Engineer: The target is a VOC domain-containing protein: MIVTMTGVRELRLVVTADDYDEALRFYRDVLGLEQRAAFASDGGRVTILEAGRATLEITDPPHAEFIDSVEVGKRVAGHIRVAFEVTDSEGTTRRLEAAGAEVVAEPTRTPWNSLNARLRAPAGLQLTLFQELGE

The starting binder is a nanobody: QVQLQESGGGLVQPGGSLRLSCAASGFIFSLKSMSWVRQAPGEGREWVSSISHDGENIYYADSVKGRFTIARDNVKNTLYLLMDSLKSDDTAVYYCARLRYGFDAVSWGQGTQVTVSS

Where do they meet?

Analyst: The site centers on target Pro111, Trp112 and Asn113, with strand residues including Arg109, Phe130 and Glu132, helical Phe66 and Glu71, and terminal Glu135. Numbering is sequential along each chain, not an antibody scheme. Structures and mutation effects alike come from a model that predicts and scores the interface, not from measurement.

Engineer: What do the binder mutations K32F, Y101H and F103G do together?

Analyst: Lys32 in CDR1 touches target Glu135. In CDR3, Tyr101 hydrogen-bonds to target Glu71, Arg81 and Glu132 and lies against Trp112, Thr128 and Phe130, while Phe103 meets target His63 and Trp112. The variant ranks worse, with no reliable placement. Losing the ring at 103 may cost packing, but no mutation is isolated.

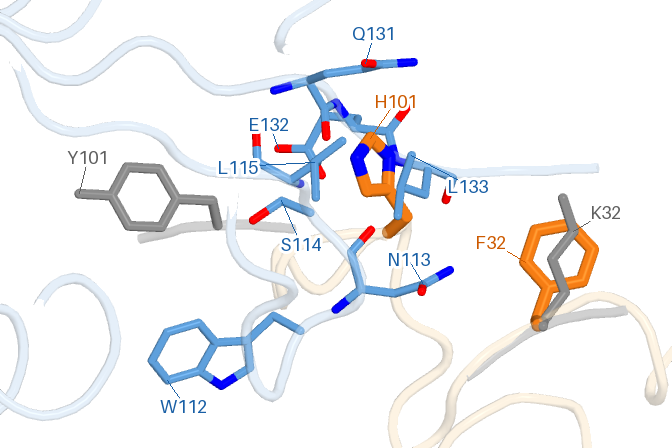
Y101H and K32F on the earlier pose near target Trp112 and Glu132, with old side chains gray, new ones orange and target residues blue. Dashes in these pictures mark polar contacts in a single prediction; the text follows the consensus of the predictions, so the two can differ.

Engineer: And S33A, Y101P and V106I?

Analyst: Besides Tyr101, this changes Ser33, which touches target Asn113, and Val106, which has no stable contact. The variant is less likely to bind, by the model, and its pose is uncertain. Proline lacks an amide hydrogen, which could disrupt the backbone bond to target Glu132.

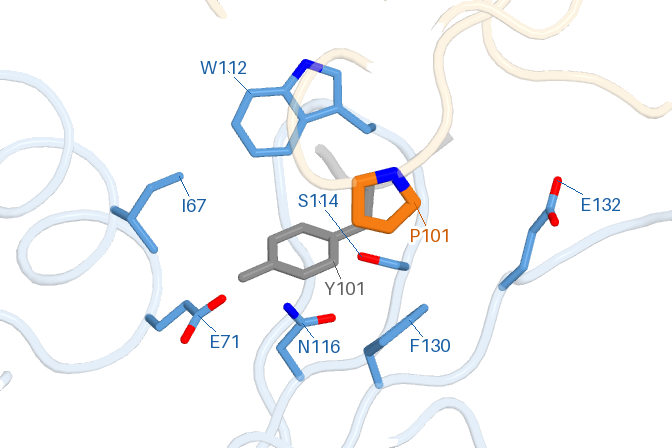
Y101P with target Glu71, Trp112 and Glu132.

Engineer: What about S50K, L99N and Y101M?

Analyst: Ser50 in CDR2 hydrogen-bonds to the backbone of target Pro111, and Leu99, like Tyr101, rests on target Trp112. The combination is expected to hurt. No dependable pose emerges, so crowding by lysine or lost hydrophobic packing is conjecture.

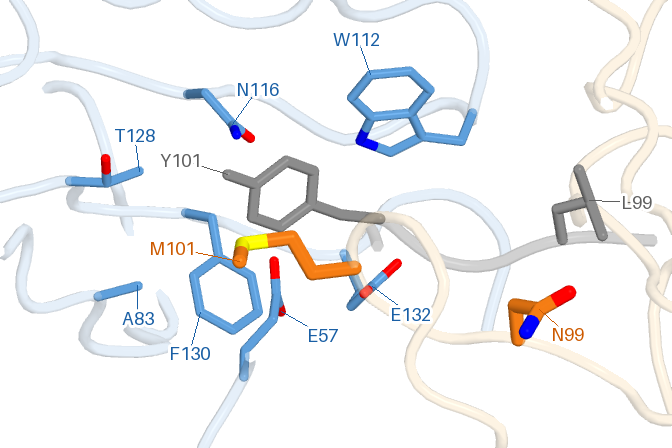
Y101M and L99N with target Trp112 and Phe130.

Engineer: N57D, L99F and Y101W?

Analyst: Binder Asn57 has no steady partner, while Leu99 and Tyr101 share target Trp112. This variant is predicted to bind more weakly and cannot be placed reliably. Two enlarged side chains might crowd each other.

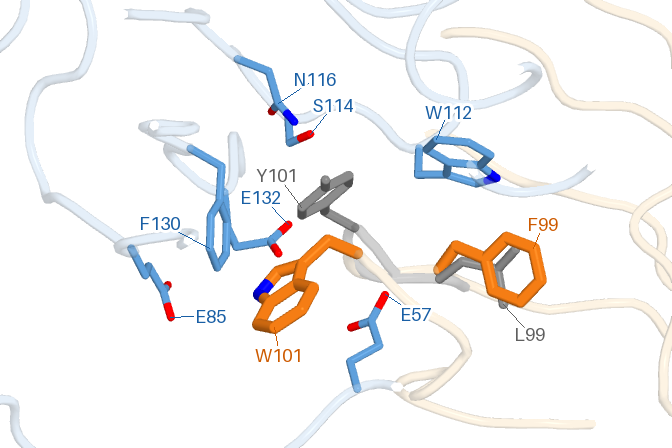
Y101W and L99F on the earlier pose near target Trp112 and Phe130.

Engineer: How about S33R, S35R and S50M?

Analyst: Ser33 and Ser50 touch target Asn113 and Pro111 respectively, and Ser35 has no lasting contact. The variant is inferior by the score. Its placement is unclear, but three long side chains may not fit where serines sit.

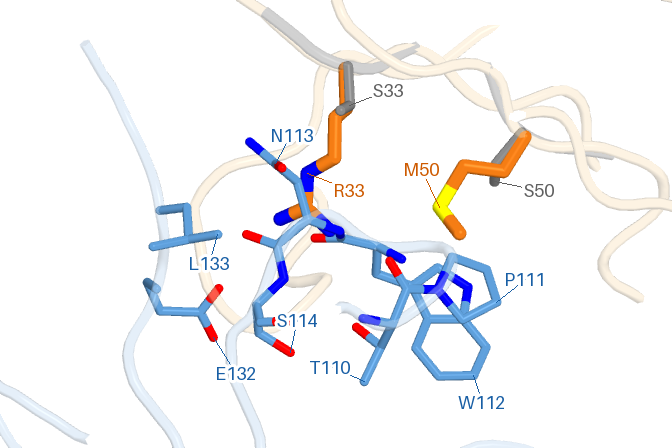
S33R and S50M on the earlier pose near target Pro111 and Asn113.

Engineer: And K32N, S33Y and Y101W?

Analyst: The old residues touch target Glu135, Asn113 and the Trp112 region, in that order. The variant ranks about the same. Asn32 hydrogen-bonds to target Glu135, Tyr33 covers target Arg109 through Pro111 and Asn113, and Trp101 lies against target Trp112 and Phe130. These contacts may offset the lost bonds to target Glu71 and Arg81.

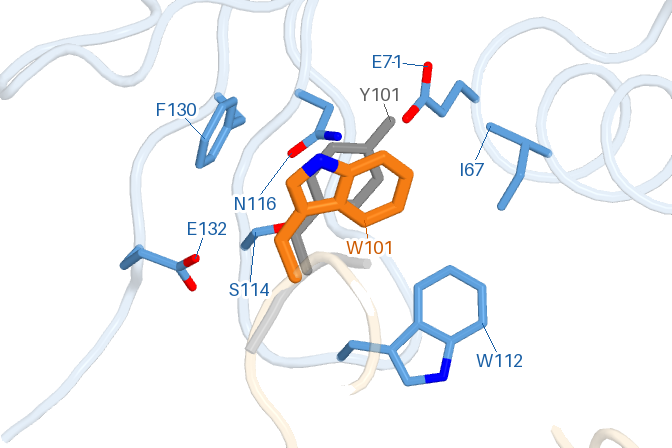
Y101W with target Glu71, Trp112 and Phe130.

Engineer: What does L31K do alone?

Analyst: Leu31 in CDR1 only grazes target Glu135. Predicted binding is essentially unchanged. Lys31 settles against that glutamate without a salt bridge, while Tyr101 loses its packing on target Trp112, perhaps an even trade.

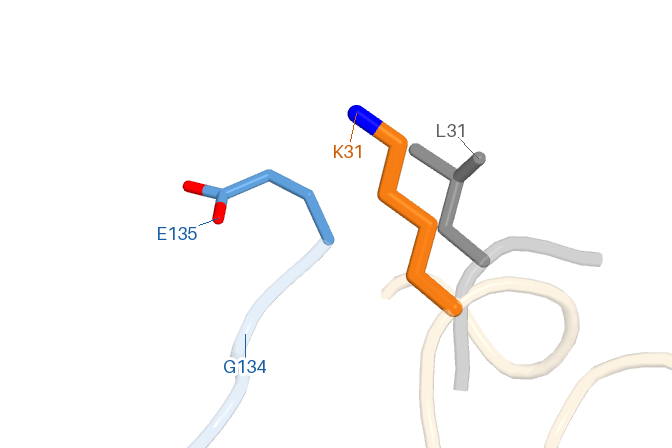
L31K with target Gly134 and Glu135.

Engineer: L31V, S33D and Y101L?

Analyst: Leu31 brushes target Glu135, Ser33 meets target Asn113, and Tyr101 makes its polar and aromatic contacts. The variant is level by the score, so the start remains the running best. Asp33 forms a salt bridge with target Arg109 and hydrogen-bonds to the backbone of Trp112 and Asn113, but Leu101 keeps only target Phe130. Gains in CDR1 plausibly balance losses in CDR3.

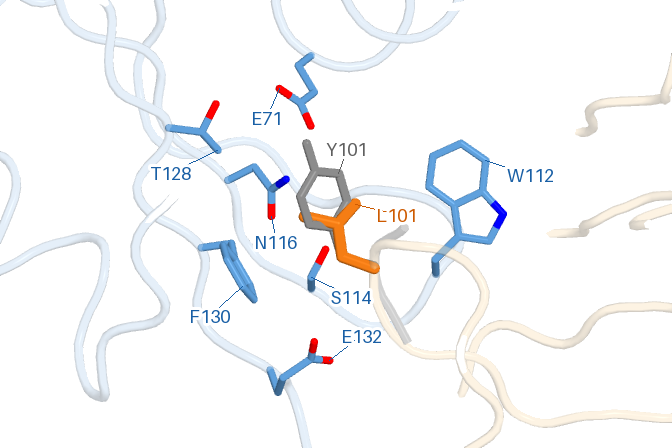
Y101L with target Trp112 and Phe130.

Engineer: And Y101Q alone?

Analyst: This removes the tyrosine that reaches target Glu71 and Arg81. The variant is predicted to bind more tightly and becomes the running best. Gln101 hydrogen-bonds to target Trp112, Ser114 and Asn116, retaining the packing on Trp112 and Phe130 and the backbone bond to Glu132. Its amide, both donor and acceptor, seems to suit these polar neighbors. Binder Ser33 also gains a hydrogen bond to target Asn113.

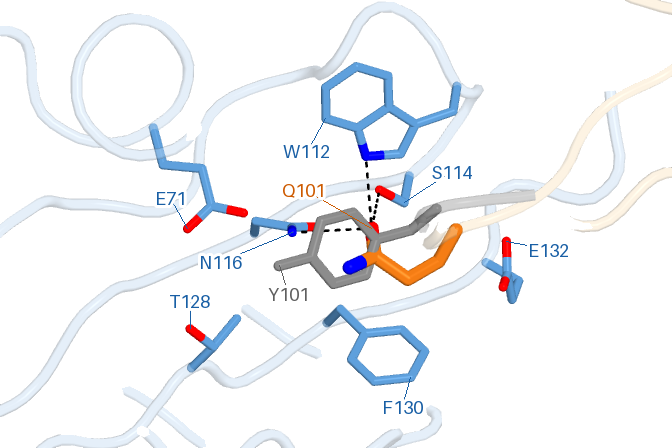
Y101Q with target Trp112, Ser114 and Asn116.

Engineer: With Gln101 carried forward, what about S33R, R98K and F103L?

Analyst: Ser33 now hydrogen-bonds to target Asn113 and Glu135, Arg98 bonds to that glutamate's backbone, and Phe103 touches target His63 and Trp112. The variant ranks far worse, without a trustworthy pose. Arginine at 33 may sit badly near target Arg109, though either other mutation could be responsible.

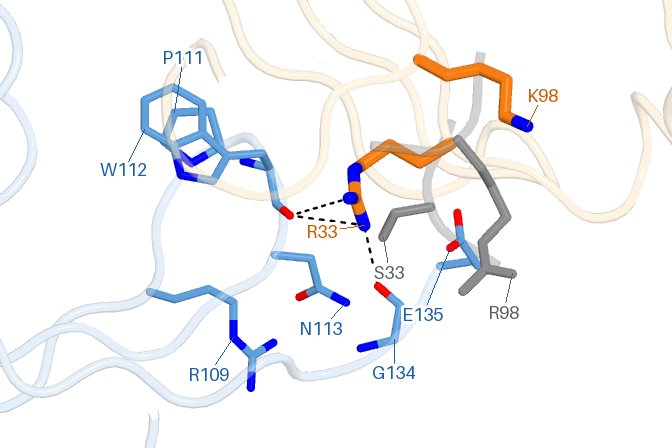
S33R and R98K with target Arg109, Asn113 and Glu135.

Engineer: S50L, S52E and G102F?

Analyst: Ser50 bonds to target Pro111, while Ser52 and Gly102 skim target Arg109 and Trp112 respectively. By the model, this variant is far less likely to bind, and its position is unresolved. All three residues grow, so crowding is plausible.

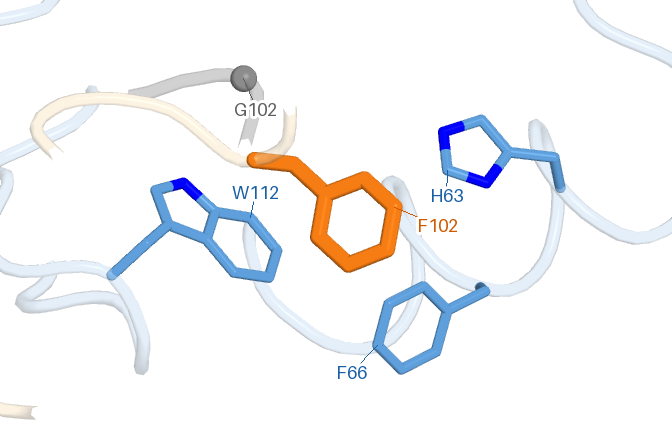
G102F with target His63, Phe66 and Trp112.

Engineer: What does L31E do?

Analyst: Leu31 still has only a glancing contact with target Glu135. The variant roughly ties with the running best and is not kept. The Glu31 backbone bonds to target Arg109, but binder Arg100 loses its salt bridges to target Glu85 and Glu132, possibly canceling the gain.

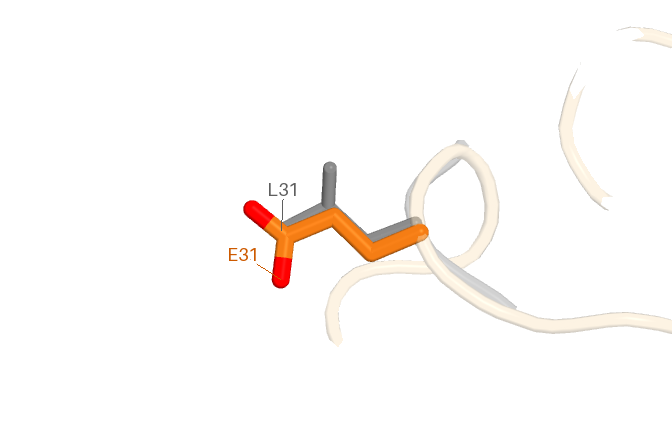
L31E with the old binder laid onto the new pose and no target residue close enough to draw.

Engineer: And H53W?

Analyst: Binder His53 in CDR2 hydrogen-bonds to target Glu135. The mutation is expected to hurt. Trp53 finds no stable partner, Gln101 loses its contacts with target Trp112, and binder Asn57 leaves target Arg109. In this setting, the larger ring apparently gives up a polar bond for nothing.

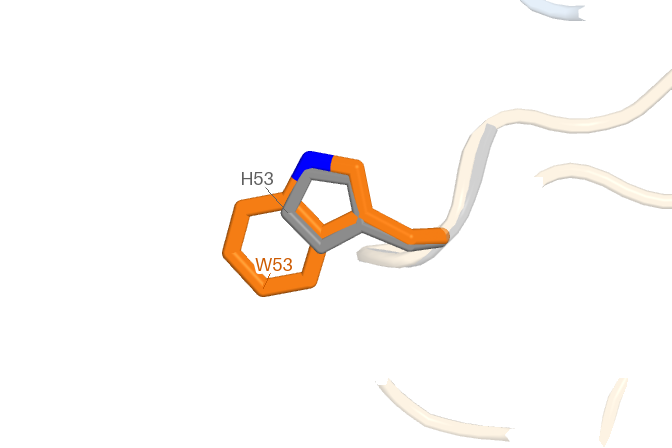
H53W with the old binder laid onto the new pose and no target residue within drawing range.

Engineer: How about S33N, S35V and R100W?

Analyst: Ser33 bonds to target Asn113 and Glu135, and Ser35 grazes target Pro111. Arg100 forms salt bridges with target Glu85 and Glu132, despite the like charge of target Arg53 nearby. The variant is predicted to bind far more weakly, with no reliable pose. Removing the positive charge facing those glutamates is a likely contributor, though it is not isolated.

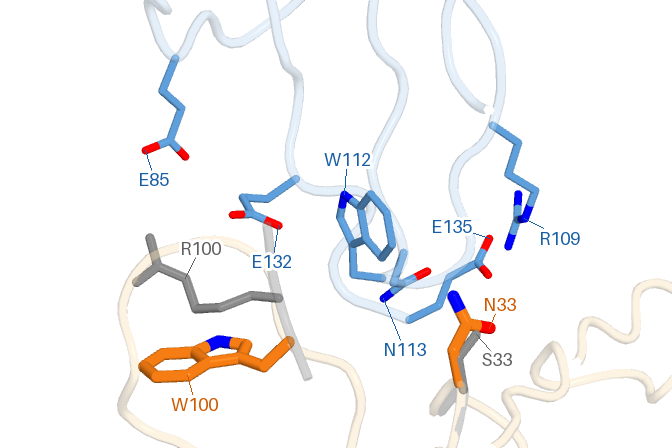
R100W and S33N on the earlier pose near target Glu85, Asn113 and Glu132.

Engineer: And K32F, S33A and H53W?

Analyst: Lys32 bonds to the backbone of target Gly134, Ser33 bonds to target Asn113, and both join His53 in contacting target Glu135. The variant is far superior by the score and becomes the running best. The pose shifts: Trp53 lies against target Arg109, Pro111 and Asn113 and hydrogen-bonds to the backbone of Thr110 and Pro111. Phe32 meets target Gly134, and Ala33 meets target Trp112. Binder Trp47 leaves target Phe66 and Pro111, and Ser50 loses its bond to that proline. Since H53W alone ranks worse, one or both CDR1 mutations probably let the indole reach the target loop.

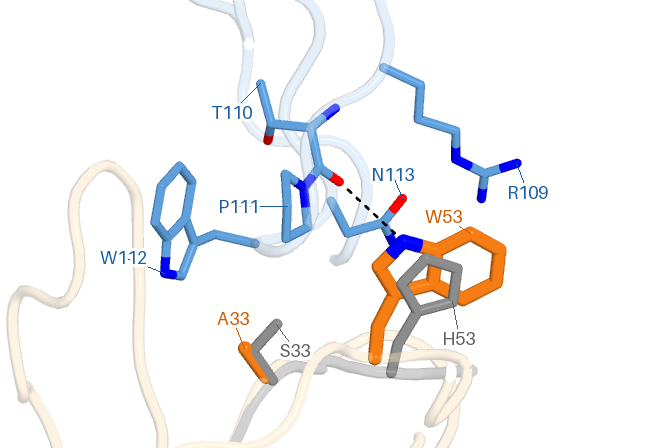
H53W and S33A with target Arg109 through Asn113, the old binder laid onto the new pose.

Engineer: Which design is best overall?

Analyst: The one carrying K32F, S33A, H53W and Y101Q, which ranks far better than the start and has a confidently predicted interface: QVQLQESGGGLVQPGGSLRLSCAASGFIFSLFAMSWVRQAPGEGREWVSSISWDGENIYYADSVKGRFTIARDNVKNTLYLLMDSLKSDDTAVYYCARLRQGFDAVSWGQGTQVTVSS

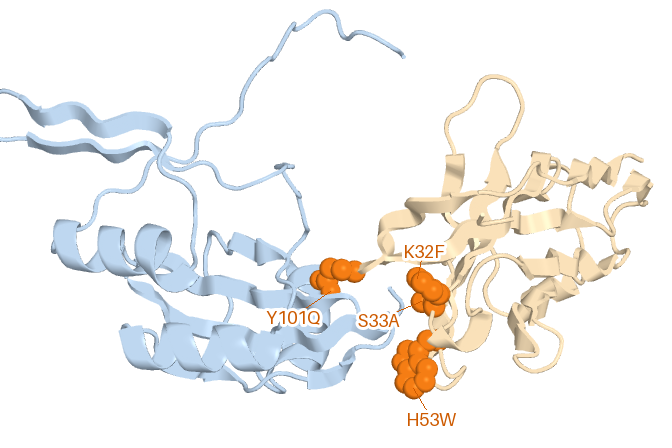
The final complex, target pale blue and binder pale orange, with side chains that differ from the start as orange spheres.

Engineer: What does this target want from a binder?

Analyst: In CDR3, the predictions favor arginine at 100 facing target Glu85, Glu132 and Glu135, glutamine at 101 bonding to target Ser114 and Asn116, and an aromatic ring at 103 against target Phe66 and Trp112. They favor tryptophan at 53 on the target's Pro111 loop when phenylalanine at 32 and a small alanine at 33 accompany it. Position 31 appears tolerant of either charge.

They disfavor Trp53 alone, along with combinations that put arginine at 33, enlarge Ser50, or replace Leu99, Arg100 or Phe103. Those combinations change several residues at once, so the warnings about their individual mutations remain inferences.